# Mutations in a minibinder against a Cupriavidus calcium-binding protein

The target is a calcium-binding protein from Cupriavidus, and the sequence used may be a single domain of it.

Target sequence: MAKRRIDSKREQRISMEIVVDAYTEEECAMAWYCHLEETLSFPFEARVRQTLAASPLRVSEQVCVTGLAHDQLCRFAIFVRAQHNQRDLVVPLAQLVPLRANQSTRLAVSDWHYWCDQGYSF

Starting binder, 63 residues: DKMKEDIRRMFENADAGGPRILSVEDKDYKKAKEYIKEVAKDFPKAKKFFIFNYETNKLEEIQ

Co-folded model of the target and the binder:
């Protein structure tokens, strides 16, 4: 189960472009929120890749991601607004894989997955 | 109803990592709290469950 591999290009992008002047957990959380707000193109379709406690979604379900959630939630994780079965949900971005999204959106979500999968925290 | 089912799924995801946070509009806050307390009876080992109210920006841990 040792899957913590260092990706030097992602590490450099994260440290030098995303969390570059963040010194506290709150600053780091806001840095990620701001980066994703600037970079993600909504709406995009996504598939659930894992279950998380802050979400009722299960693996393989599909959603339409329509925006970032309220920034005050970012102290816990980055949350997004998503439509599933005609209902609006707020769920962690970490559990979602873009299905149809532009390259910048796919890269930004992939970098966020890397951050979460490495166990980094705010 | 679908909200109660979502809440039960979140309790069933006990080993999925991270805190249980349900985000709702203010109009749904009271009902969500009632459902969480009701469903929690079936999950006595479950840990913290929080509600975030989008309109008041209030986060509350449900006891």
């Amino acid at each position: 189960m040792a899957k913590r591999r260092i990706d030097s290009k992602r590490e450099q992008r994260i440290s030098m472009e995303i969390v570059v002047d963040a010194y506290t957990e709150e600053e780091c959380a806001m840095a990620w929120y701001c980066h994703l707000e600037e970079t993600l193109s909504f709406p995009f379709e996504a598939r659930v890749r894992q279950t998380l406690a802050a979400s009722p979604l299960r693996v393989s379900e599909q959603v339409c991601v329509t925006g970032l959630a309220h920034d005050q939630l970012c102290r816990f994780a980055i949350f997004v607004r998503a439509q599933h079965n005609q209902r609006d949900l707020v769920v962690p971005l970490a559990q979602l894989v873009p299905l149809r999204a532009n390259q910048s959106t796919r890269l930004a979500v992939s970098d966020w997955h890397y951050w979460c999968d490495q166990g980094y925290s705010f | 109803d679908k909200m109660k089912e979502d809440i039960r799924r979140m309790f069933e995801n006990a080993d999925a990592g991270g805190p249980r946070i349900l985000s709702v509009e203010d109009k749904d806050y009271k009902k969500a709290k009632e459902y969480i307390k009701e469903v929690a009876k079936d999950f006595p080992k479950a840990k913290k469950f929080f509600i975030f109210n989008y309109e008041t920006n209030k986060l509350e841990e449900i006891q």

The target site comprises a loop from Thr51 to Arg58, a largely helical patch around His70, Gln72, Leu73 and Phe76, and strand residues including Glu61, Arg87, Leu89 and Val90. The binder meets it with its first helix, a small sheet and the adjoining loops. All structures and outcomes are computed, and none is confirmed by experiment. Each design is made from, and compared with, the best so far, called the working design.

## 1. Binder positions 13 and 54

With alanine in place of Asn13 and leucine in place of Tyr54, binding is expected to increase over the starting binder. Position 13, in the helix, trades a hydrogen bond to the backbone of target Ser55 for packing against target Ala53. In a binder loop, Leu54 keeps the tyrosine's contact with target Val90, reaches target Asp88 and makes a backbone hydrogen bond to target Arg81. Closer nonpolar packing may outweigh the loss of salt bridges from binder Arg9 and Glu12. Both mutations enter the working design.

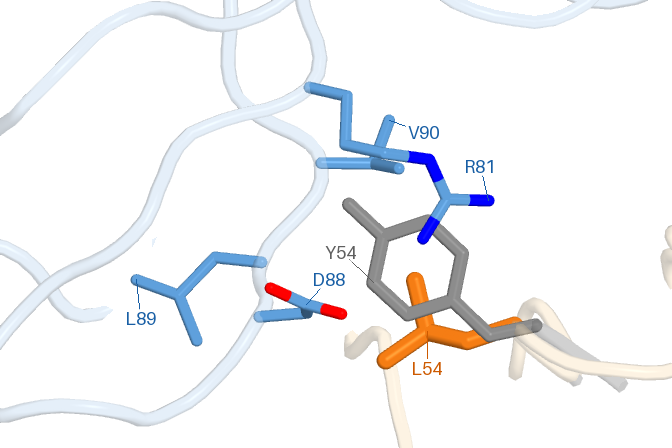
Leucine in place of binder Tyr54 near target Arg81, Asp88, Leu89 and Val90, with the old binder laid onto the new pose (old side chain gray, new orange, target blue). In every panel, a dashed line is a polar contact in that particular model; the description keeps to bonds found in a majority of the models.

## 2. Binder positions 19, 20 and 57

In the design with valine in place of Pro19, proline in place of Arg20 and phenylalanine in place of Asn57, predicted recognition is improved. In the binder loop, Val19 loses the proline's backbone hydrogen bond to target Ala54 and its contact with target Phe76, while Pro20 still rests on target Ala53. On the third strand, Phe57 lies against target His70 and Gln72, plausibly covering them better than asparagine. Binder Arg9 also regains its salt bridge to target Glu61. All three mutations are carried forward, their separate shares unknown.

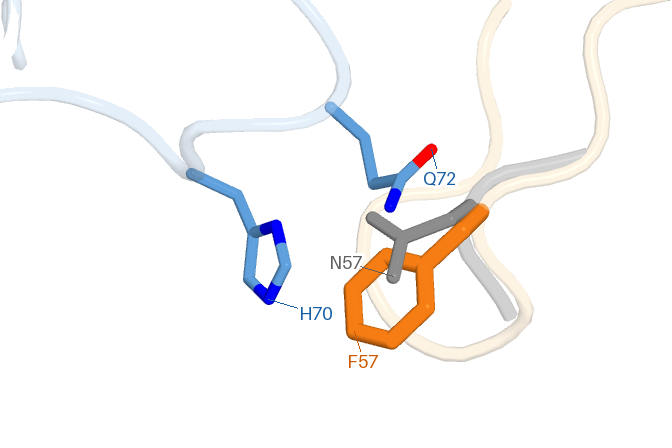
Phenylalanine in place of binder Asn57 beside target His70 and Gln72, with the old binder laid onto the new pose.

## 3. Binder positions 10, 21 and 52

With phenylalanine in place of Met10, proline in place of Ile21 and methionine in place of Phe52, modelled recognition is far poorer. No reliable pose emerges, so the new contacts are unknown. The original residues cover target Ala54 to Pro56, Phe76, and Gln72 and Leu73, respectively. A rigid ring may crowd the target loop, and proline may disrupt the binder's first strand. The working design stands.

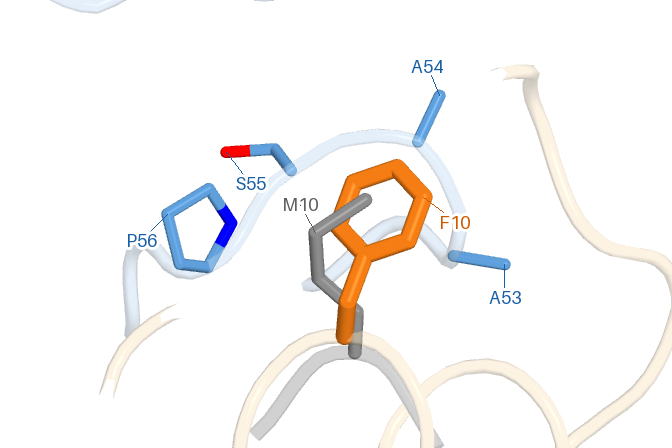
Phenylalanine in place of binder Met10 near target Ala53 to Pro56, with the variant laid onto the earlier pose.

## 4. Binder positions 10, 13 and 14

For valine in place of Met10, serine in place of Ala13 and leucine in place of Ala14, the predicted direction of binding is downward. Val10 retains target Ser55 and Pro56 but no longer reaches Ala54. Ser13 gains a hydrogen bond to target Arg58, and Leu14, like alanine, only grazes the target. The shorter side chain at position 10 may be the cost. None is kept.

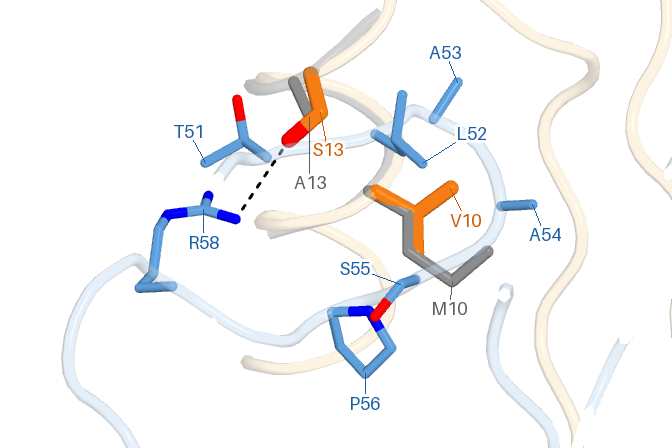
Valine in place of binder Met10 and serine in place of Ala13, with target Thr51 to Pro56 and Arg58.

## 5. Binder positions 12, 14 and 57

Once aspartate is in place of Glu12, leucine in place of Ala14 and methionine in place of Phe57, binding is expected to stay about level. The shorter Asp12 loses the salt bridge that glutamate makes with target Arg58 in the working design. Met57 keeps target His70 but not Gln72, and Leu14 remains peripheral. New contacts from binder Ala16 and Gly17 to the target loop may compensate. The working design is unchanged.

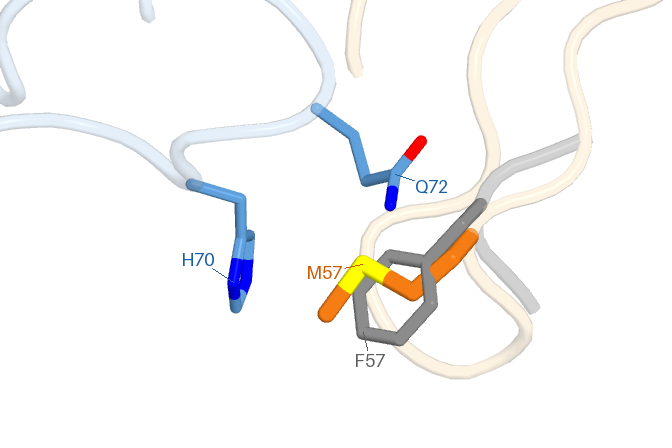
Methionine in place of binder Phe57, with target His70 and Gln72.

## 6. Binder positions 21 and 52

In the design with phenylalanine in place of Ile21 and leucine in place of Phe52, predicted recognition is poorer. Phe21 extends from target Phe76 to Ala54 and Phe79. On the second strand, Leu52 holds target Leu73 but loses Gln72, and binder Leu54 leaves target Val90. The added ring apparently cannot make up for these losses, and both mutations are dropped.

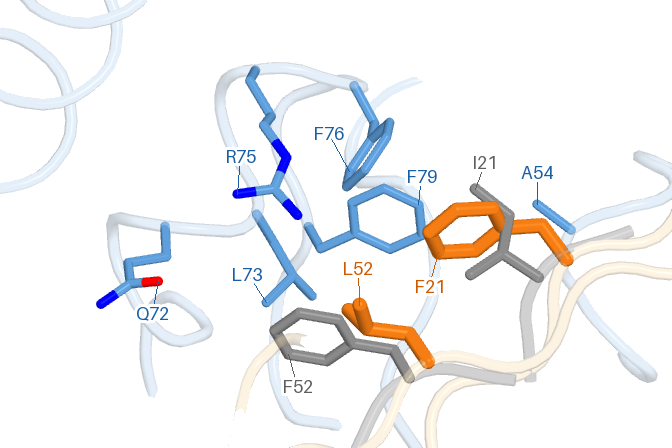
Phenylalanine in place of binder Ile21 and leucine in place of Phe52, with target Ala54, Gln72, Leu73, Arg75, Phe76 and Phe79.

## 7. Binder positions 14 and 52

With glycine in place of Ala14 and leucine in place of Phe52, computed recognition is much weaker. Leu52 again contacts target Leu73 without Gln72, and binder Ile21 loses target Phe76. Position 14 hardly meets the target either way, but glycine may loosen the end of the binder helix. Neither is retained.

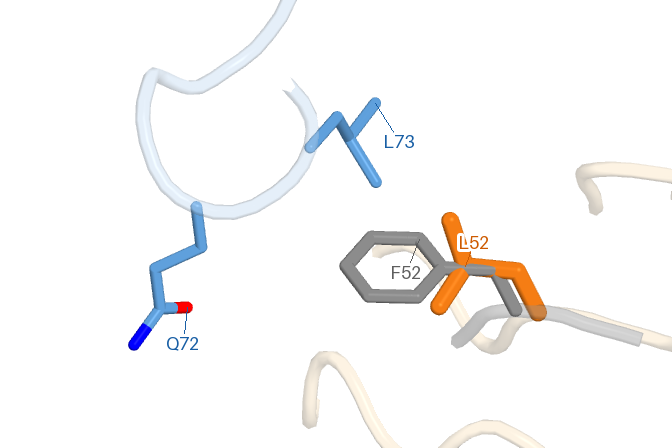
Leucine in place of binder Phe52, with target Gln72 and Leu73.

## 8. Binder positions 13 and 57

Restoring asparagine in place of both Ala13 and Phe57 moves predicted binding downward. Asn13 hydrogen-bonds to target Arg58 and the backbone of target Ser55 and Leu57, while binder Arg9 loses its backbone bond to that arginine. Asn57 keeps target Gln72 but gives up His70. The new hydrogen bonds may not repay the cost of shedding water and losing the ring. The working design stands.

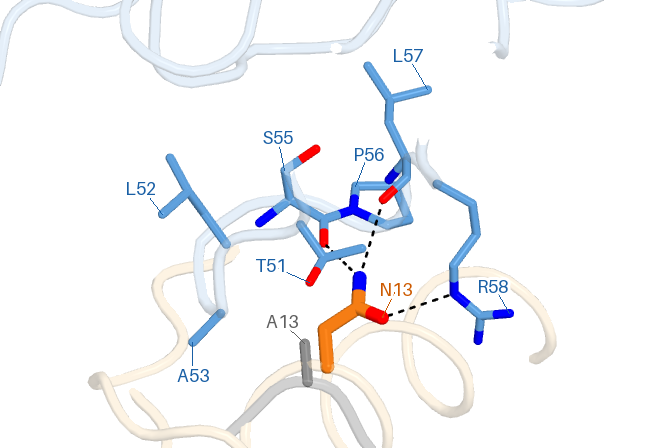
Asparagine in place of binder Ala13, with target Thr51 to Ala53 and Ser55 to Arg58.

## 9. Binder positions 13 and 23

With asparagine in place of Ala13 and leucine in place of Ser23, binding is expected to decrease sharply. Asn13 again hydrogen-bonds to the target loop. Position 23, on the first strand, leaves target Val90 for Ala54 and Phe79. The pose shifts, pulling binder Arg9 off target Pro56 and toward the like-charged target Arg87. Leucine may be too large for the space serine occupies. Both mutations are discarded.

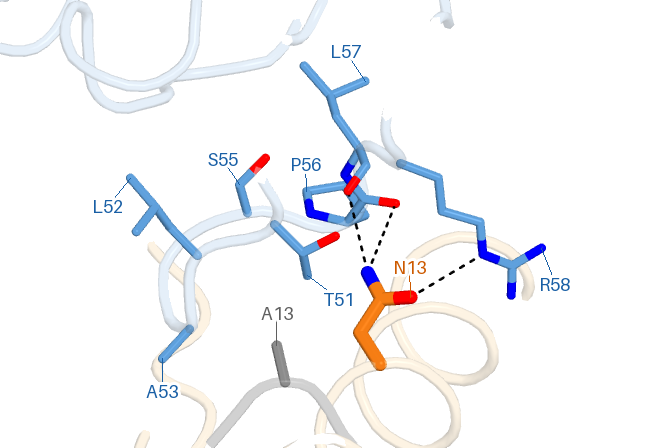
Asparagine in place of binder Ala13 beside target Thr51 to Ala53 and Ser55 to Arg58.

## 10. Binder positions 6, 10 and 19

In the design with tyrosine in place of Asp6, isoleucine in place of Met10 and lysine in place of Val19, predicted recognition is far poorer. In the helix, Tyr6 gives up the salt bridge to target Arg87 but packs against target Pro56, His84, Arg87 and Leu89. Ile10, like valine, misses target Ala54, and Lys19 remains marginal. Binder Pro20 and Ile21 also lose packing, so the ring's gains may be outweighed elsewhere. None is kept.

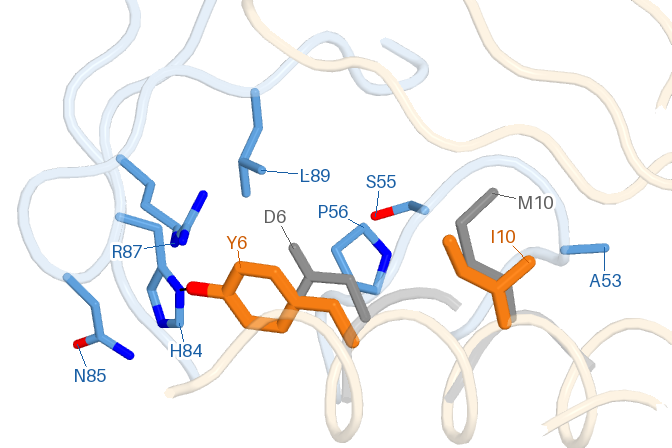
Tyrosine in place of binder Asp6 and isoleucine in place of Met10, with target Ala53, Ser55, Pro56, His84, Asn85, Arg87 and Leu89.

## 11. Binder positions 6 and 59

With phenylalanine in place of Asp6 and methionine in place of Leu59, modelled recognition is better. Phe6 forgoes the salt bridge and lies against target Pro56, Arg87 and Leu89. Proline, leucine and the arginine's hydrocarbon stem plausibly suit a nonpolar ring. On the third strand, Met59 keeps the contact with target Phe76, which binder Ile21 loses. Both mutations join the working design, though neither is tested alone.

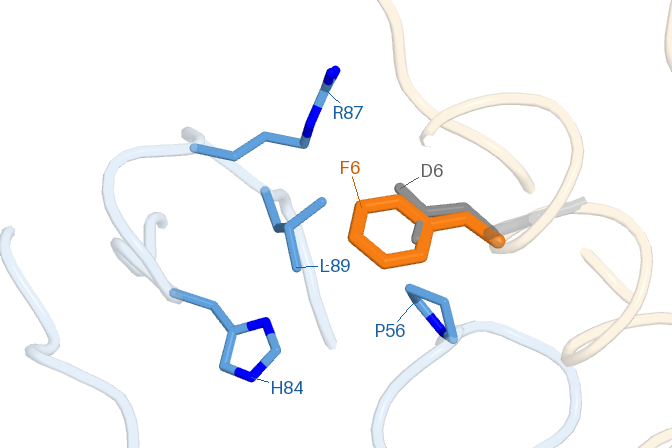
Phenylalanine in place of binder Asp6, with target Pro56, His84, Arg87 and Leu89.

## 12. Binder positions 12 and 21

For arginine in place of Glu12 and methionine in place of Ile21, the predicted direction is steeply downward. Arg12 loses the salt bridge to target Arg58 and finds no lasting partner. Met21 packs against target Leu73 and Phe79, which isoleucine only brushes. Since the design with Asp12 tolerates losing the bridge, charge repulsion or the strand mutation may matter more. Both are dropped.

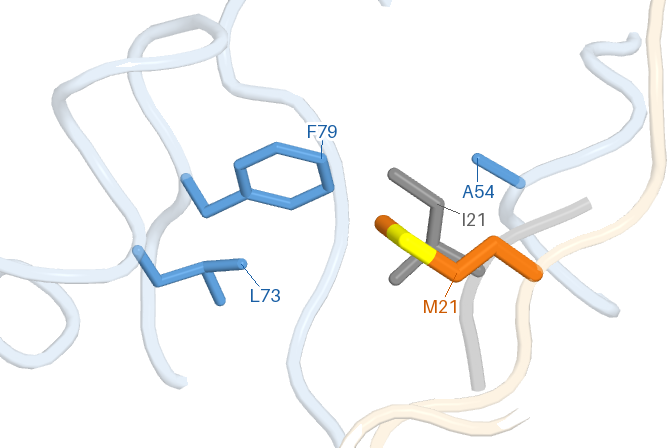
Methionine in place of binder Ile21, with target Ala54, Leu73 and Phe79.

## 13. Binder positions 10 and 57

Once valine is in place of Met10 and tyrosine in place of Phe57, binding is expected to fall substantially. Val10 reaches only target Pro56, and Tyr57 only target His70. Binder Pro20 and Met59 also lose their contacts. A short, branched residue at position 10 again appears to cover the target loop poorly, although tyrosine may contribute. The working design stands.

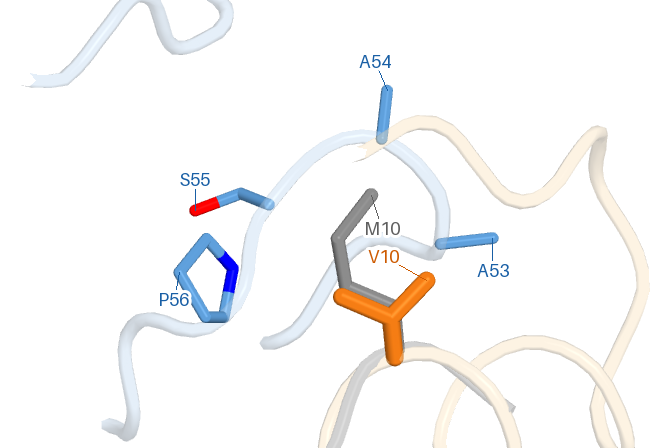
Valine in place of binder Met10, with target Ala53 to Pro56.

## 14. Binder positions 6 and 52

In the design with glutamate in place of Phe6 and tyrosine in place of Phe52, predicted recognition is poorer. Glu6 restores a salt bridge to target Arg87 but loses Leu89. Tyr52 adds target Val90 to Leu73, while binder Met59 leaves target Phe76. The result is consistent with nonpolar packing mattering more than charge pairing at position 6. Neither is retained.

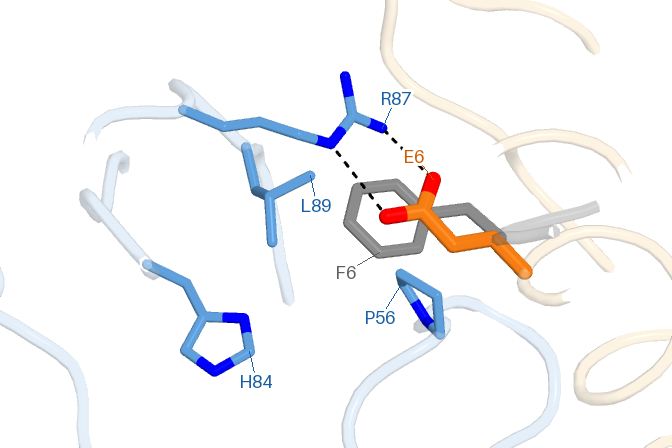
Glutamate in place of binder Phe6, with target Pro56, His84, Arg87 and Leu89.

## 15. Binder positions 6 and 52

With tyrosine in place of Phe6 and tryptophan in place of Phe52, computed recognition is weaker. Tyr6 keeps the phenylalanine's contacts and adds hydrogen bonds to target His84. Trp52, despite its size, still meets only target Leu73. Binder Leu54 loses target Val90, and binder Glu25 approaches the like-charged target Asp88, either of which may offset the new bonds. Both mutations are discarded.

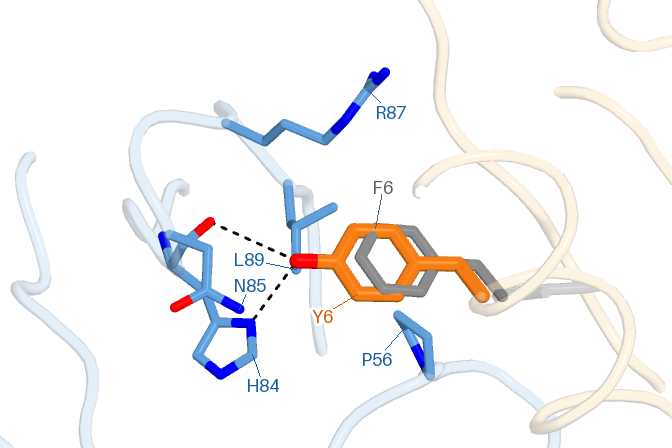
Tyrosine in place of binder Phe6, with target Pro56, His84, Asn85, Arg87 and Leu89.

## 16. Binder positions 9 and 57

For serine in place of Arg9 and aspartate in place of Phe57, predicted binding trends strongly downward. The complex cannot be modelled with confidence. In the working design, the helix residue Arg9 packs against target Pro56 and Arg58, hydrogen-bonds to the Pro56 backbone and pairs with target Glu61. Serine is probably too short for these roles, and aspartate removes the ring covering target His70 and Gln72. Neither is kept.

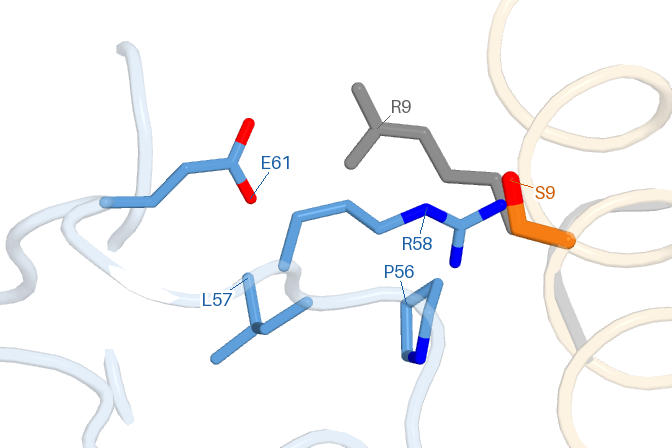
Serine in place of binder Arg9 near target Pro56, Leu57, Arg58 and Glu61, with the variant laid onto the earlier pose.

## 17. Binder positions 6 and 57

With tyrosine in place of Phe6 and asparagine in place of Phe57, binding is expected to decrease. Tyr6 again hydrogen-bonds to target His84, and Asn57 bonds to target His70 but loses Gln72. Binder Met59 leaves target Phe76, and binder Glu25 again nears target Asp88. Added hydrogen bonds seem not to replace the lost packing, and the working design stands.

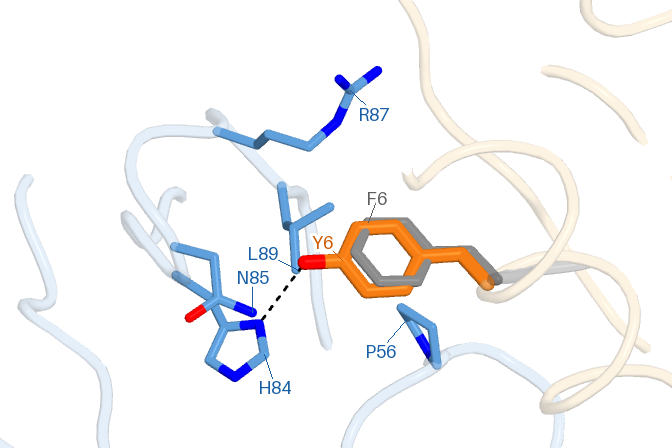
Tyrosine in place of binder Phe6 beside target Pro56, His84, Asn85, Arg87 and Leu89.

## What the target favors

The best overall is design 11, which combines the mutations of designs 1, 2 and 11. It is predicted to bind far better than the starting binder, with a confidently modelled interface.

Final sequence: DKMKEFIRRMFEAADAGGVPILSVEDKDYKKAKEYIKEVAKDFPKAKKFFIFNLETFKMEEIQ

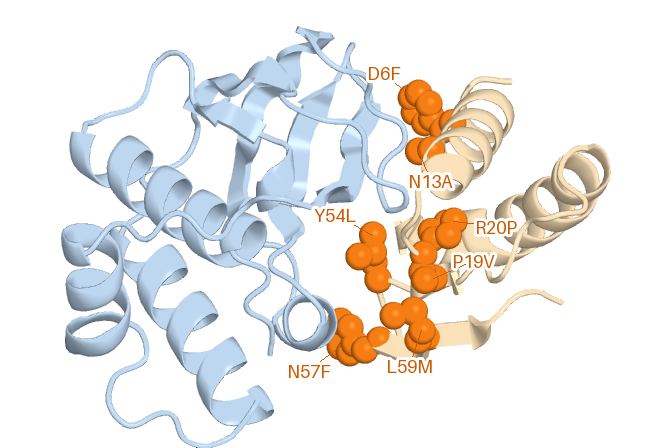
The final complex, with the target pale blue, the binder pale orange and side chains that differ from the start as orange spheres.

In the binder helix, the predictions favor a nonpolar ring at position 6 against target Pro56, Arg87 and Leu89, and a long, flexible methionine at 10 along target Ala54 to Pro56. They also favor Arg9 reaching target Glu61, an acidic residue at 12 near target Arg58, and a small alanine at 13.

In the binder's sheet and loops, they favor Phe52 on target Leu73, Phe57 on target His70 and Gln72, and Met59 on target Phe76, with methionine apparently tolerated at 57. Pro20 rests on target Ala53, while a small Ser23 and a nonpolar Leu54 meet target Val90.

The predictions argue against replacing binder Met10, Ile21 or Phe52, enlarging Ser23, placing a positive charge at 12, or introducing polar groups at 6, 13 or 57. Because every design combines mutations, these preferences are inferences. Their common theme is that well-fitted nonpolar packing is favored over additional hydrogen bonds.